# Side-chain changes in a minibinder for a ParB/Sulfiredoxin domain-containing protein

The target was a ParB/Sulfiredoxin domain-containing protein.

Target sequence: MAYIDIKDLVIDEEFEKLLPVLTLEESEKLENNILQYGMLDPIKIWQDPDTGEWIIIDGHNRYNILKKHNIDWHYWQDYKIMAELETREDVKQWMLEQQLGRRNLSDAEKYEIVQKFKSVFQKKAKENQSLGGKGLANLPKVDTRKEMAKAIGVSEGTYRKLDTVMQSGNEELKQQLREKKVSTDKAYQEIKNPKKEESVTPEQKIIEFDNRMNDIDKEISSLRTERETLMRRRSSLFESLDIPCELKYGFVEKDKIGLSRDCIFYVEIDGHKQVFVTASVYSDESPLDSWSFIMSRVPERYKNDFIMLWKKAHYEEVEEFNRRLDELNKRQKASEEDGKDFYKQCYKTLAKSVHPDEGGNIEAMQYLNQLKVMWGI

Starting binder sequence: SEEMRREIIDVLLFVIHFLVEFFGLSKRGYRIILELLREWEKMVEGNEELSRRVRRAIRRVERKLR

Modelled complex:
């Protein structure tokens, strides 16, 4: 059998849509396990008889991890050819059975799986119709629902109730059903008989909302107290370290690389970076970026150092911005004079805003004077 | 160019944030900054991310003036 290169594998759009989605936590655990232990379960592949393409039918997350890390696979250890699957429908049936075989699935979760594979059940219903009857136009409607109910192990009546609840707009009830917090029968009755809501007056709803908000406020207060306790304990631990840990900073690119970067502030403990602040020093989009919040993340031991390094990091970022802007101008052949005029106009306005004669801050004016020198204006 | 001015505004929003949150300004200083930000709001029209950042800076300065 010829070796199949990982680069020659194809991701089929139909099969991809049938896959369960991993959470971020699940994805990170899988990645770490592969990097540490290698691949214990081979990726399953199938050759489409119509196109000759080698299609991944199981292990898409593992495949993506191998590509991300540029890891070559071992042809007899890292993949398995599923030669017993002859058609696309055989593949879909196999995928369905793999997903339904997972432990601890609720009936609502099983419903969602079989709904994704509806075409498989529609085809089964057509085949039964052909074996048992005459022309399609004169037969009873294909009973796809009966086959789907059978596949998840519930009666057709229970499946109809599941269908009603899961097709409703009541997302809270759907989630309770997924989590097995409510029975299928009870959830169905709440959809069909909303009189429970009609018996609650607006005044009663107001009281219920107020009570829930008060409970939330208590939990927030408790969590804030816990956070403050942890901050103090962390600060005490930093004071007790035998090895001096100096506060450091560094720069990271934003998701979209451009003229500006984000800054991290950290210490190294046993060769690992312990990051206190990972937000841009100039981000204005989140309450987490307020000065008060930023300072609360920094241990008491480092607060004075942090203020000094924050200033240094800003000056360093302005220098890098200017360097990147110069490179951009060269590539785009943009007028350098136009850019300098705009800088000058902006600086003049900023300087006016902090000028001591207008009741401004002397330190702010000194800050802007340094920026003027760095900008060359 | 218009693209270069937008990149300059990008970094100058950081400078304004630093002035407002770290140093603080007089009420006249805030009004001067507010006028500049309103001019930038027109200049960055069409860039959703930058427009959001400029409008957020405007709201921040407006709160300081209350």
């Amino acid at each position: 059998m010829a070796y199949i290169d990982i680069k020659d594998l194809v991701i089929d759009e139909e099969f991809e849509k049938l896959l369960p989605v991993l959470t971020l936590e699940e994805s990170e655990k899988l990645e770490n396990n592969i990097l540490q232990y290698g691949m214990l379960d081979p990726i399953k592949i199938w050759q489409d008889p119509d196109t000759g393409e080698w299609i991944i039918i199981d292990g898409h997350n593992r495949y993506n991890i191998l590509k991300k890390h540029n890891i070559d696979w071992h042809y007899w250890q890292d993949y398995k050819i599923m030669a017993e699957l002859e058609t696309r429908e055989d593949v879909k049936q196999w995928m369905l059975e793999q997903q339904l075989g997972r432990r601890n699935l609720s009936d609502a979760e099983k419903y969602e799986i079989v709904q994704k594979f509806k075409s498989v059940f529609q085809k089964k219903a057509k085949e039964n119709q052909s074996l048992g009857g005459k022309g399609l136009a004169n037969l009873p409607k294909v009973d796809t629902r009966k086959e789907m109910a059978k596949a998840i192990g519930v009666s057709e009546g229970t499946y109809r109730k599941l269908d009603t609840v899961m097709q409703s707009g009541n997302e809270e009830l759907k989630q309770q059903l997924r989590e097995k917090k409510v029975s299928t029968d009870k959830a169905y009755q709440e959809i069909k008989n909303p009189k429970k809501e009609e018996s609650v007056t607006p005044e009663q709803k107001i009281i219920e909302f107020d009570n829930r908000m008060n409970d939330i406020d208590k939990e927030i207060s408790s969590l804030r107290t816990e956070r403050e306790t942890l901050m103090r304990r962390r600060s005490s631990l930093f004071e007790s370290l035998d090895i001096p840990c100096e506060l450091k900073y560094g720069f990271v690119e934003k998701d979209k690389i451009g003229l500006s970067r984000d800054c991290i502030f950290y210490v190294e403990i046993d060769g690992h970076k312990q990051v206190f602040v990972t937000a841009s020093v100039y981000s204005d989009e989140s309450p987490l970026d307020s000065w008060s919040f930023i300072m609360s993340r920094v241990p008491e031991r480092y607060k004075n150092d942090f203020i000094m390094l924050w200033k240094k990091a800003h000056y360093e970022e302005v220098e890098e911005f200017n360097r990147r802007l110069d490179e951009l101008n060269k590539r785009q052949k943009a007028s350098e004079e136009d850019g300098k005029d705009f800088y000058k106009q902006c600086y003049k306005t900023l300087a006016k805003s902090v000028h001591p004669d207008e009741g401004g801050n002397i330190e702010a004016m000194q800050y802007l004077n340094q920026l003027k020198v760095m900008w060359g204006i | 160019s218009e693209e270069m001015r937008r990149e300059i505004i990008d970094v100058l929003l950081f400078v304004i944030h630093f002035l407002v949150e770290f140093f603080g300004l007089s009420k006249r200083g805030y009004r001067i900054i507010l006028e500049l930000l309103r001019e930038w709001e027109k200049m960055v029209e069409g860039n959703e991310e930058l427009s959001r950042r400029v409008r957020r800076a405007i709201r921040r300065v407006e709160r300081k003036l209350r």

All structures were computed, and every statement about binding is a prediction drawn from a modelled interface, not a measurement.

## The first helix and its neighbours

The first mutant changed binder histidine 17 to asparagine and tryptophan 40 to leucine, and was predicted to diminish binding. His17 had rested against target Asp284, and Trp40 against target Cys346. With both side chains smaller, the model could not place the binder reliably, and neither change could be blamed alone.

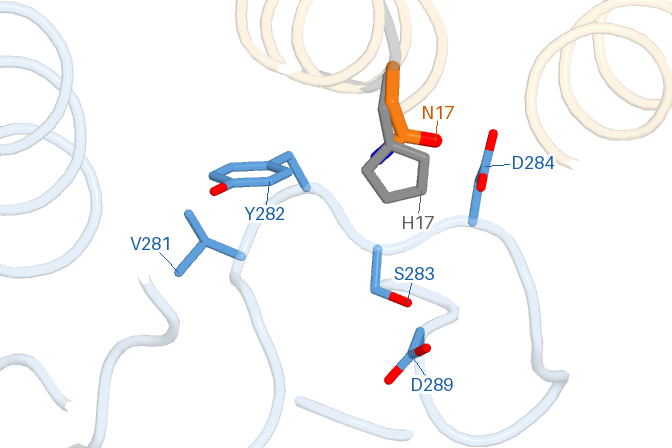
Histidine 17 to asparagine, overlaid on the earlier pose near target Tyr282 and Asp284, with the old side chain gray, the new one orange and target residues blue. Here and below, any dashes link polar atoms that lie close in one sampled model; only those that persist from model to model count as bonds in the text.

Changing methionine 4 to isoleucine was predicted to boost binding. This first-helix residue kept its contact with target Leu325 and exchanged the polar Asn329 for Leu328. A compact, branched hydrocarbon plausibly suited these leucines, and the mutant became the current lead.

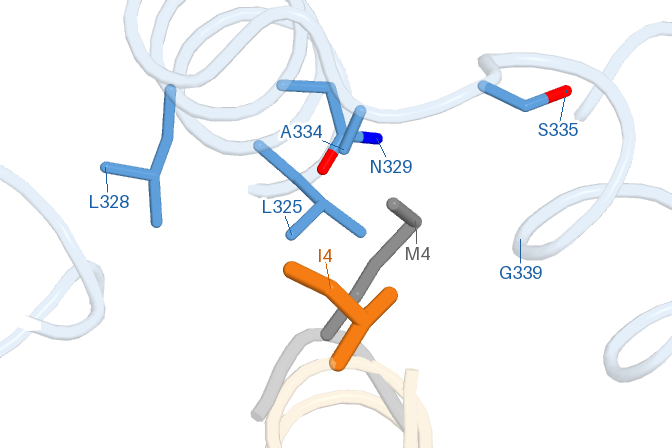
Methionine 4 to isoleucine, with target Leu325, Leu328 and Asn329.

Phenylalanine 14 to proline left predicted binding essentially unchanged. The aromatic ring had met target Val281 and His314, whereas proline lay against Tyr282 and Ser283, and binder Val11 gained a backbone hydrogen bond to target Tyr282. Proline usually disrupts helices, so the new contacts may have offset a cost. The change was not kept.

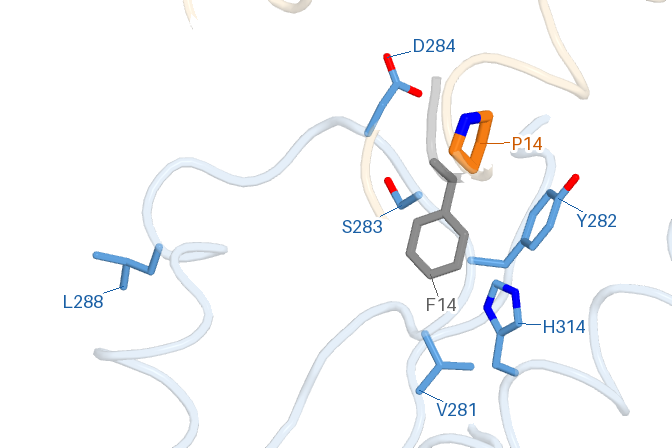
Phenylalanine 14 to proline, with target Val281, Tyr282, Ser283 and His314.

A mutant combining leucine 19 to glutamine with glutamate 49 to lysine was less likely to bind, by the model. Leu19 had nestled among target Val354, Tyr367 and Leu368. Glutamine left the latter two and hydrogen-bonded to the target backbone at Gly359 and Asn361, while the binder shifted. Lys49, in the third helix, found no lasting partner. Lost hydrophobic packing was the likelier cause, though it was not isolated.

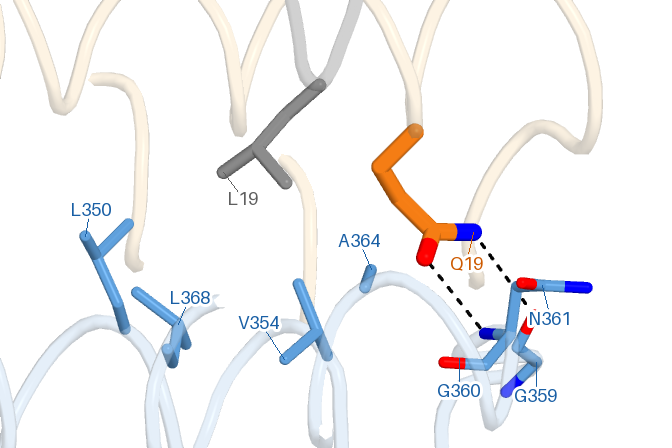
Leucine 19 to glutamine, with target Val354, Gly359, Asn361 and Leu368.

With glutamate 7 changed to tyrosine, the model predicted a boost in binding. Glutamate had only grazed target Leu259 and Phe321. Tyrosine lay against Leu259, Arg324, Leu325 and Leu328 and hydrogen-bonded to the backbone of Phe321, apparently covering a greasy patch that a carboxylate could not use. This mutant became the current lead.

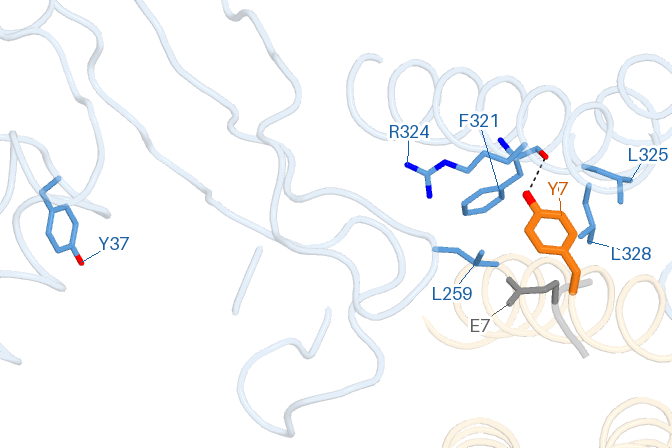
Glutamate 7 to tyrosine, with target Leu259, Phe321, Arg324, Leu325 and Leu328.

## The aromatic site and the flanking helices

Phenylalanine 18 to isoleucine was predicted to diminish binding. Both side chains touched target Trp310, His314 and Tyr367, so the contacts alone did not explain the loss. Isoleucine, which branches close to the backbone, may have fitted less well among these rings.

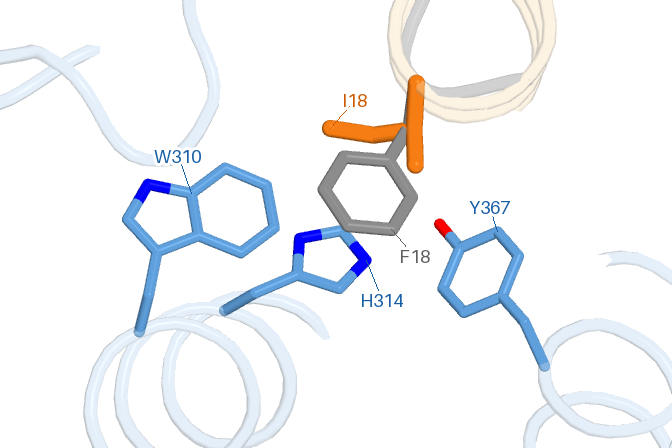
Phenylalanine 18 to isoleucine, with the old binder overlaid on the new pose beside target Trp310, His314 and Tyr367.

In the third helix, glutamate 49 to proline together with arginine 53 to methionine made binding less likely, by the model. Position 49 was marginal before and after. Arg53 had brushed target Asp284 and Glu285, whereas methionine settled on Tyr282. Either helix strain from proline or the loss of positive charge beside an acidic loop could have been responsible.

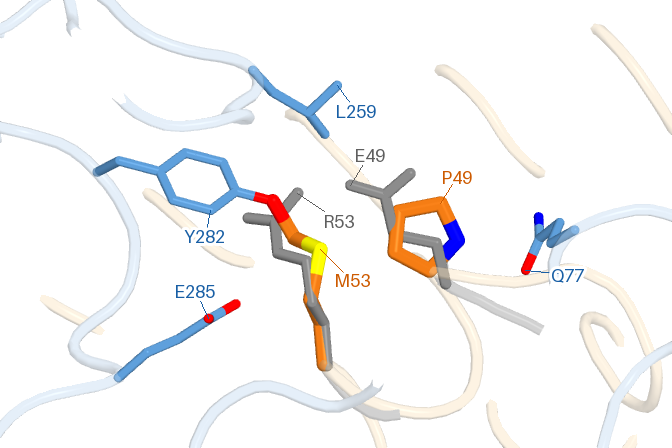
Arginine 53 to methionine and glutamate 49 to proline, with the old binder overlaid on the new pose near target Gln77, Tyr282 and Glu285.

Leucine 36 to tyrosine, in the second helix, made no clear difference to predicted binding. The ring kept leucine's contact with target Thr349 and added Cys346, but binder Ile32 and Trp40 lost their respective contacts with those same residues. Packing seemed merely redistributed, and the current lead stood.

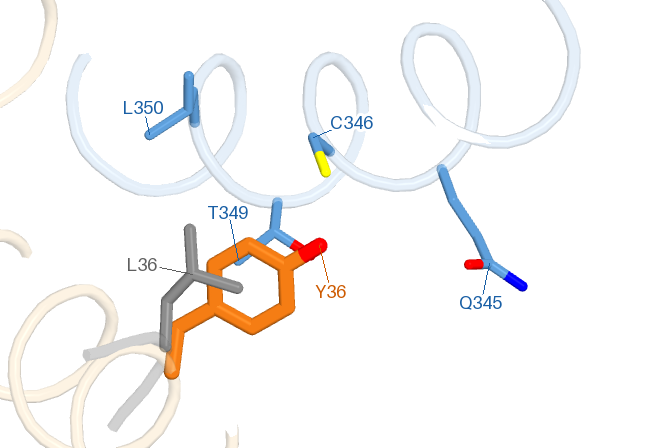
Leucine 36 to tyrosine, with target Cys346 and Thr349.

The next mutant paired histidine 17 to tryptophan with phenylalanine 18 to glutamine and was more likely to bind, by the model. His17 had lain along target Tyr282 and Asp284, whereas the larger indole reached a hydrophobic pocket formed by Leu288, Ile294 and Trp310. Gln18 stayed against target His314 and Tyr367 and hydrogen-bonded to Trp310, which binder Phe22 now also touched. Both changes entered the current lead, their shares unresolved by this comparison.

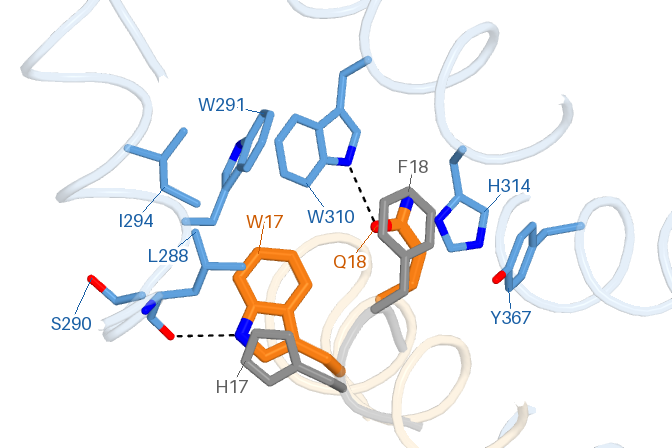
Histidine 17 to tryptophan and phenylalanine 18 to glutamine, with target Leu288, Ile294, Trp310, His314 and Tyr367.

Isoleucine 33 to glutamate was predicted to diminish binding sharply. Ile33 had sat against target Ser353, and the mutant yielded no dependable binding arrangement. A charge here may have been costly to bury, or may have disturbed the packing of the binder's second helix.

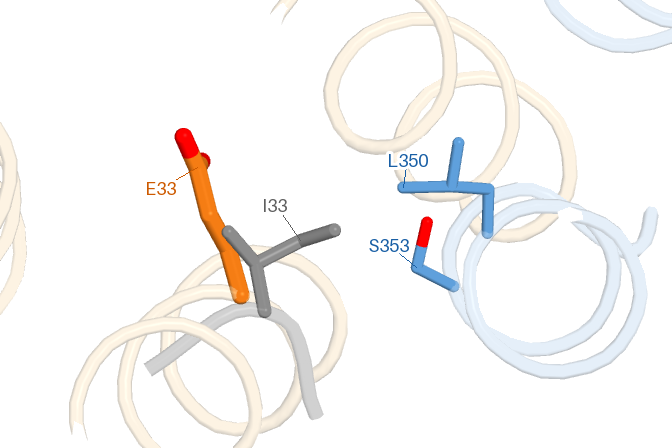
Isoleucine 33 to glutamate, overlaid on the earlier pose near target Leu350 and Ser353.

## Contacts along the first helix

Changing glutamine 18 to tryptophan and leucine 25 to glutamine gave a mutant that the model judged less likely to bind. Trp18 added target Lys311 and hydrogen-bonded to His314 instead of Trp310, while loop residue 25 stayed on target Val354. However, binder Glu21 lost its hydrogen bond to the backbone of target Trp291, and binder Phe22 left target Ile307. Crowding by the indole or a polar group against valine might each have contributed.

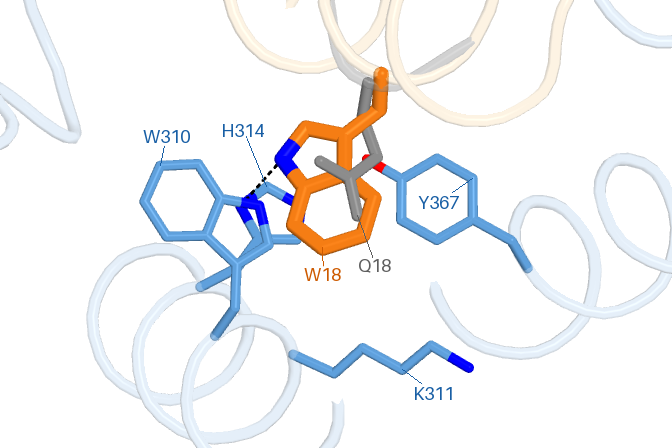
Glutamine 18 to tryptophan, with target Trp310, Lys311, His314 and Tyr367.

Glutamine 18 to arginine, made alone, was predicted to diminish binding greatly. Arginine still touched target Trp310, His314 and Tyr367 but lacked the hydrogen bond to Trp310, and binder Glu21 and Phe22 again lost contacts. The site probably accommodated a long, charged side chain poorly.

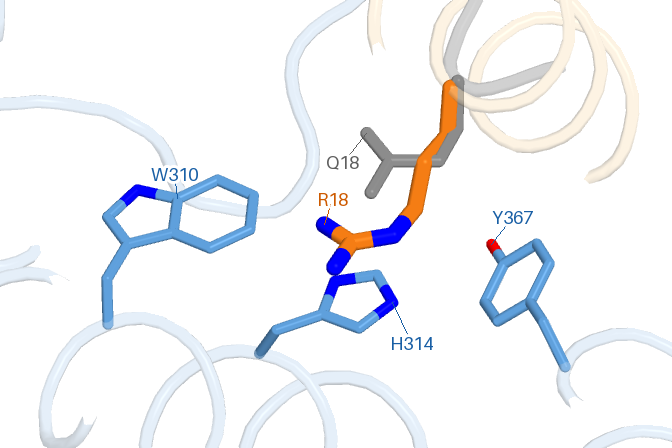
Glutamine 18 to arginine, with the old binder overlaid on the new pose beside target Trp310, His314 and Tyr367.

By the model, isoleucine 4 to leucine made binding less likely. Isoleucine had been resting on target Leu328, and leucine additionally reached Leu325, Asn329 and Gly339. This wider reach did not explain the loss, but isoleucine's advantage over both leucine and methionine suggested that shape mattered more than the number of neighbours.

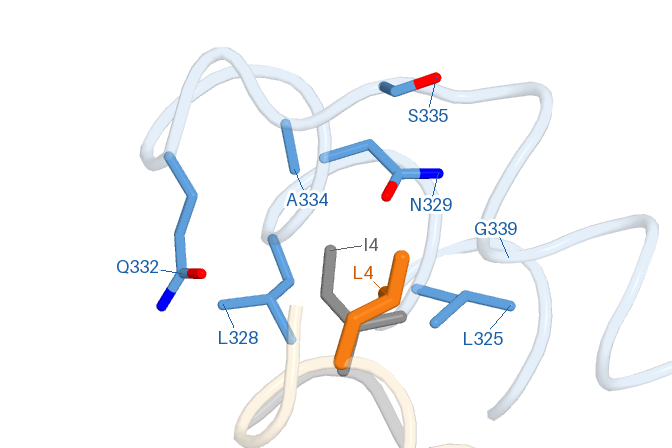
Isoleucine 4 to leucine, with target Leu325, Leu328, Asn329 and Gly339.

Reverting tryptophan 17 to histidine was predicted to diminish binding severely. Histidine abandoned target Leu288, Ile294 and Trp310 for Asp284 and Asp289, and binder Glu21 and Phe22 lost their holds on target Trp291 and Ile307. This single change isolated the value of Trp17, which appeared to anchor this end of the helix.

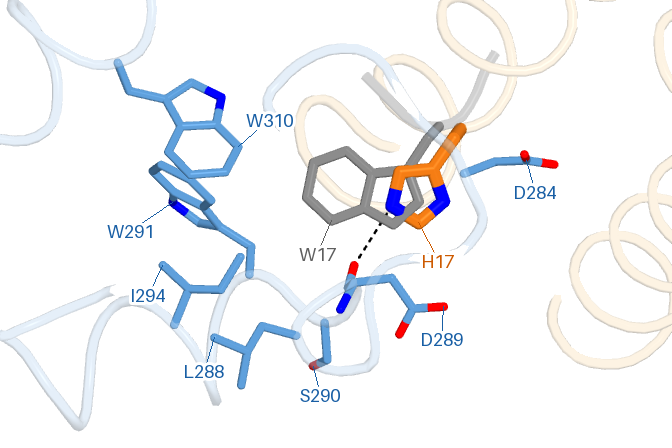
Tryptophan 17 to histidine, with target Asp284, Leu288, Asp289, Ile294 and Trp310.

Glutamine 18 to methionine, combined with glutamate 49 to histidine, was predicted to boost binding. Methionine gave up the hydrogen bond to target Trp310 but laid a flexible, nonpolar chain against Trp310 and Tyr367. Unlike the unengaged glutamate, His49 hydrogen-bonded to target Asp284, which binder Arg52 now touched too. Either change could have helped, and both passed into the current lead.

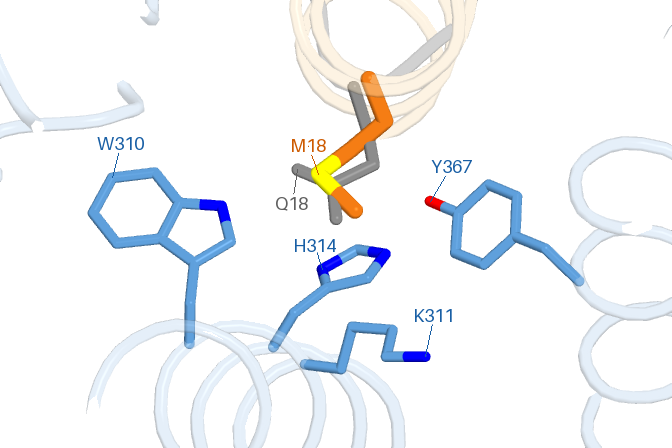
Glutamine 18 to methionine, with target Trp310, Lys311, His314 and Tyr367.

Phenylalanine 14 to isoleucine with histidine 49 to glutamate left the predicted likelihood of binding about level. Position 14 traded target Val281, Leu288, Trp310 and His314 for Tyr282 and Phe321, and binder residues 49 and 52 let go of target Asp284. Unless the changes cancelled, the bond from His49 was dispensable, hinting that Met18 mattered more in the preceding mutant. Neither change was kept.

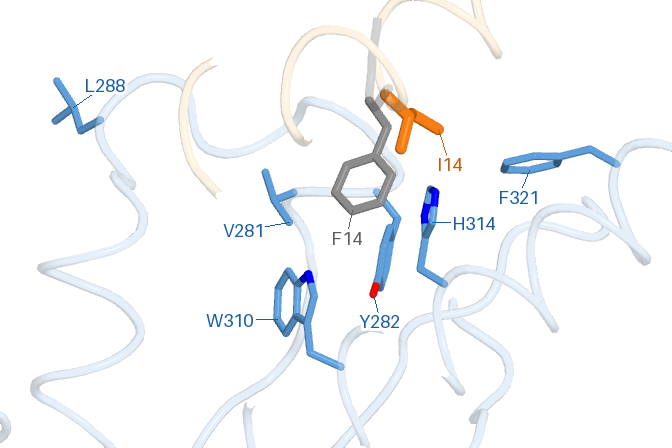
Phenylalanine 14 to isoleucine, with target Val281, Tyr282, Leu288, Trp310, His314 and Phe321.

## The interface as a whole

The best design carried Ile4, Tyr7, Trp17, Met18 and His49, and was far more likely to bind than the starting design, by the model.

Final binder sequence: SEEIRRYIIDVLLFVIWMLVEFFGLSKRGYRIILELLREWEKMVEGNEHLSRRVRRAIRRVERKLR

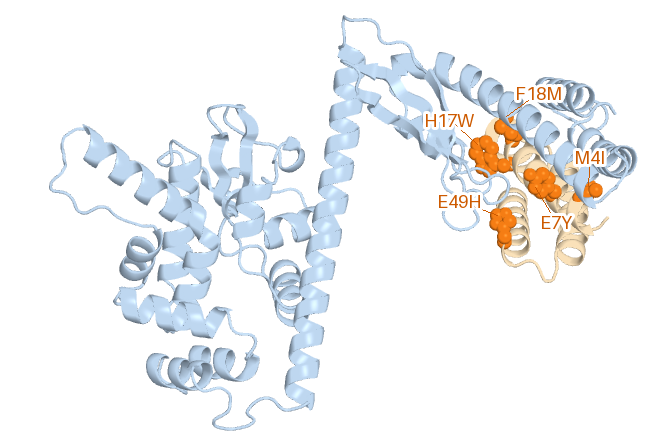
The final complex, with the target pale blue, the binder pale orange and side chains that differ from the start shown as orange spheres.

The predictions favored a largely hydrophobic first helix as the core of the interface. At one end, binder Ile4 and Tyr7 supplied a compact branched chain and an aromatic ring for the target patch around Leu325 and Leu328. At the other, binder Trp17 filled the pocket of target Leu288, Ile294 and Trp310, beside a flexible, uncharged residue at 18, with methionine in the best design. Binder Leu19 against target Val354 and Leu368, and Ile33 against target Ser353, appeared best left nonpolar.

Binder positions 14 and 36 tolerated the alternatives tried. The third helix offered histidine and arginines to the target loop around Asp284, though their individual value remained uncertain. The predictions most strongly disfavored histidine at binder position 17, arginine at 18 and glutamate at 33, and also argued against leucine at 4 and isoleucine at 18.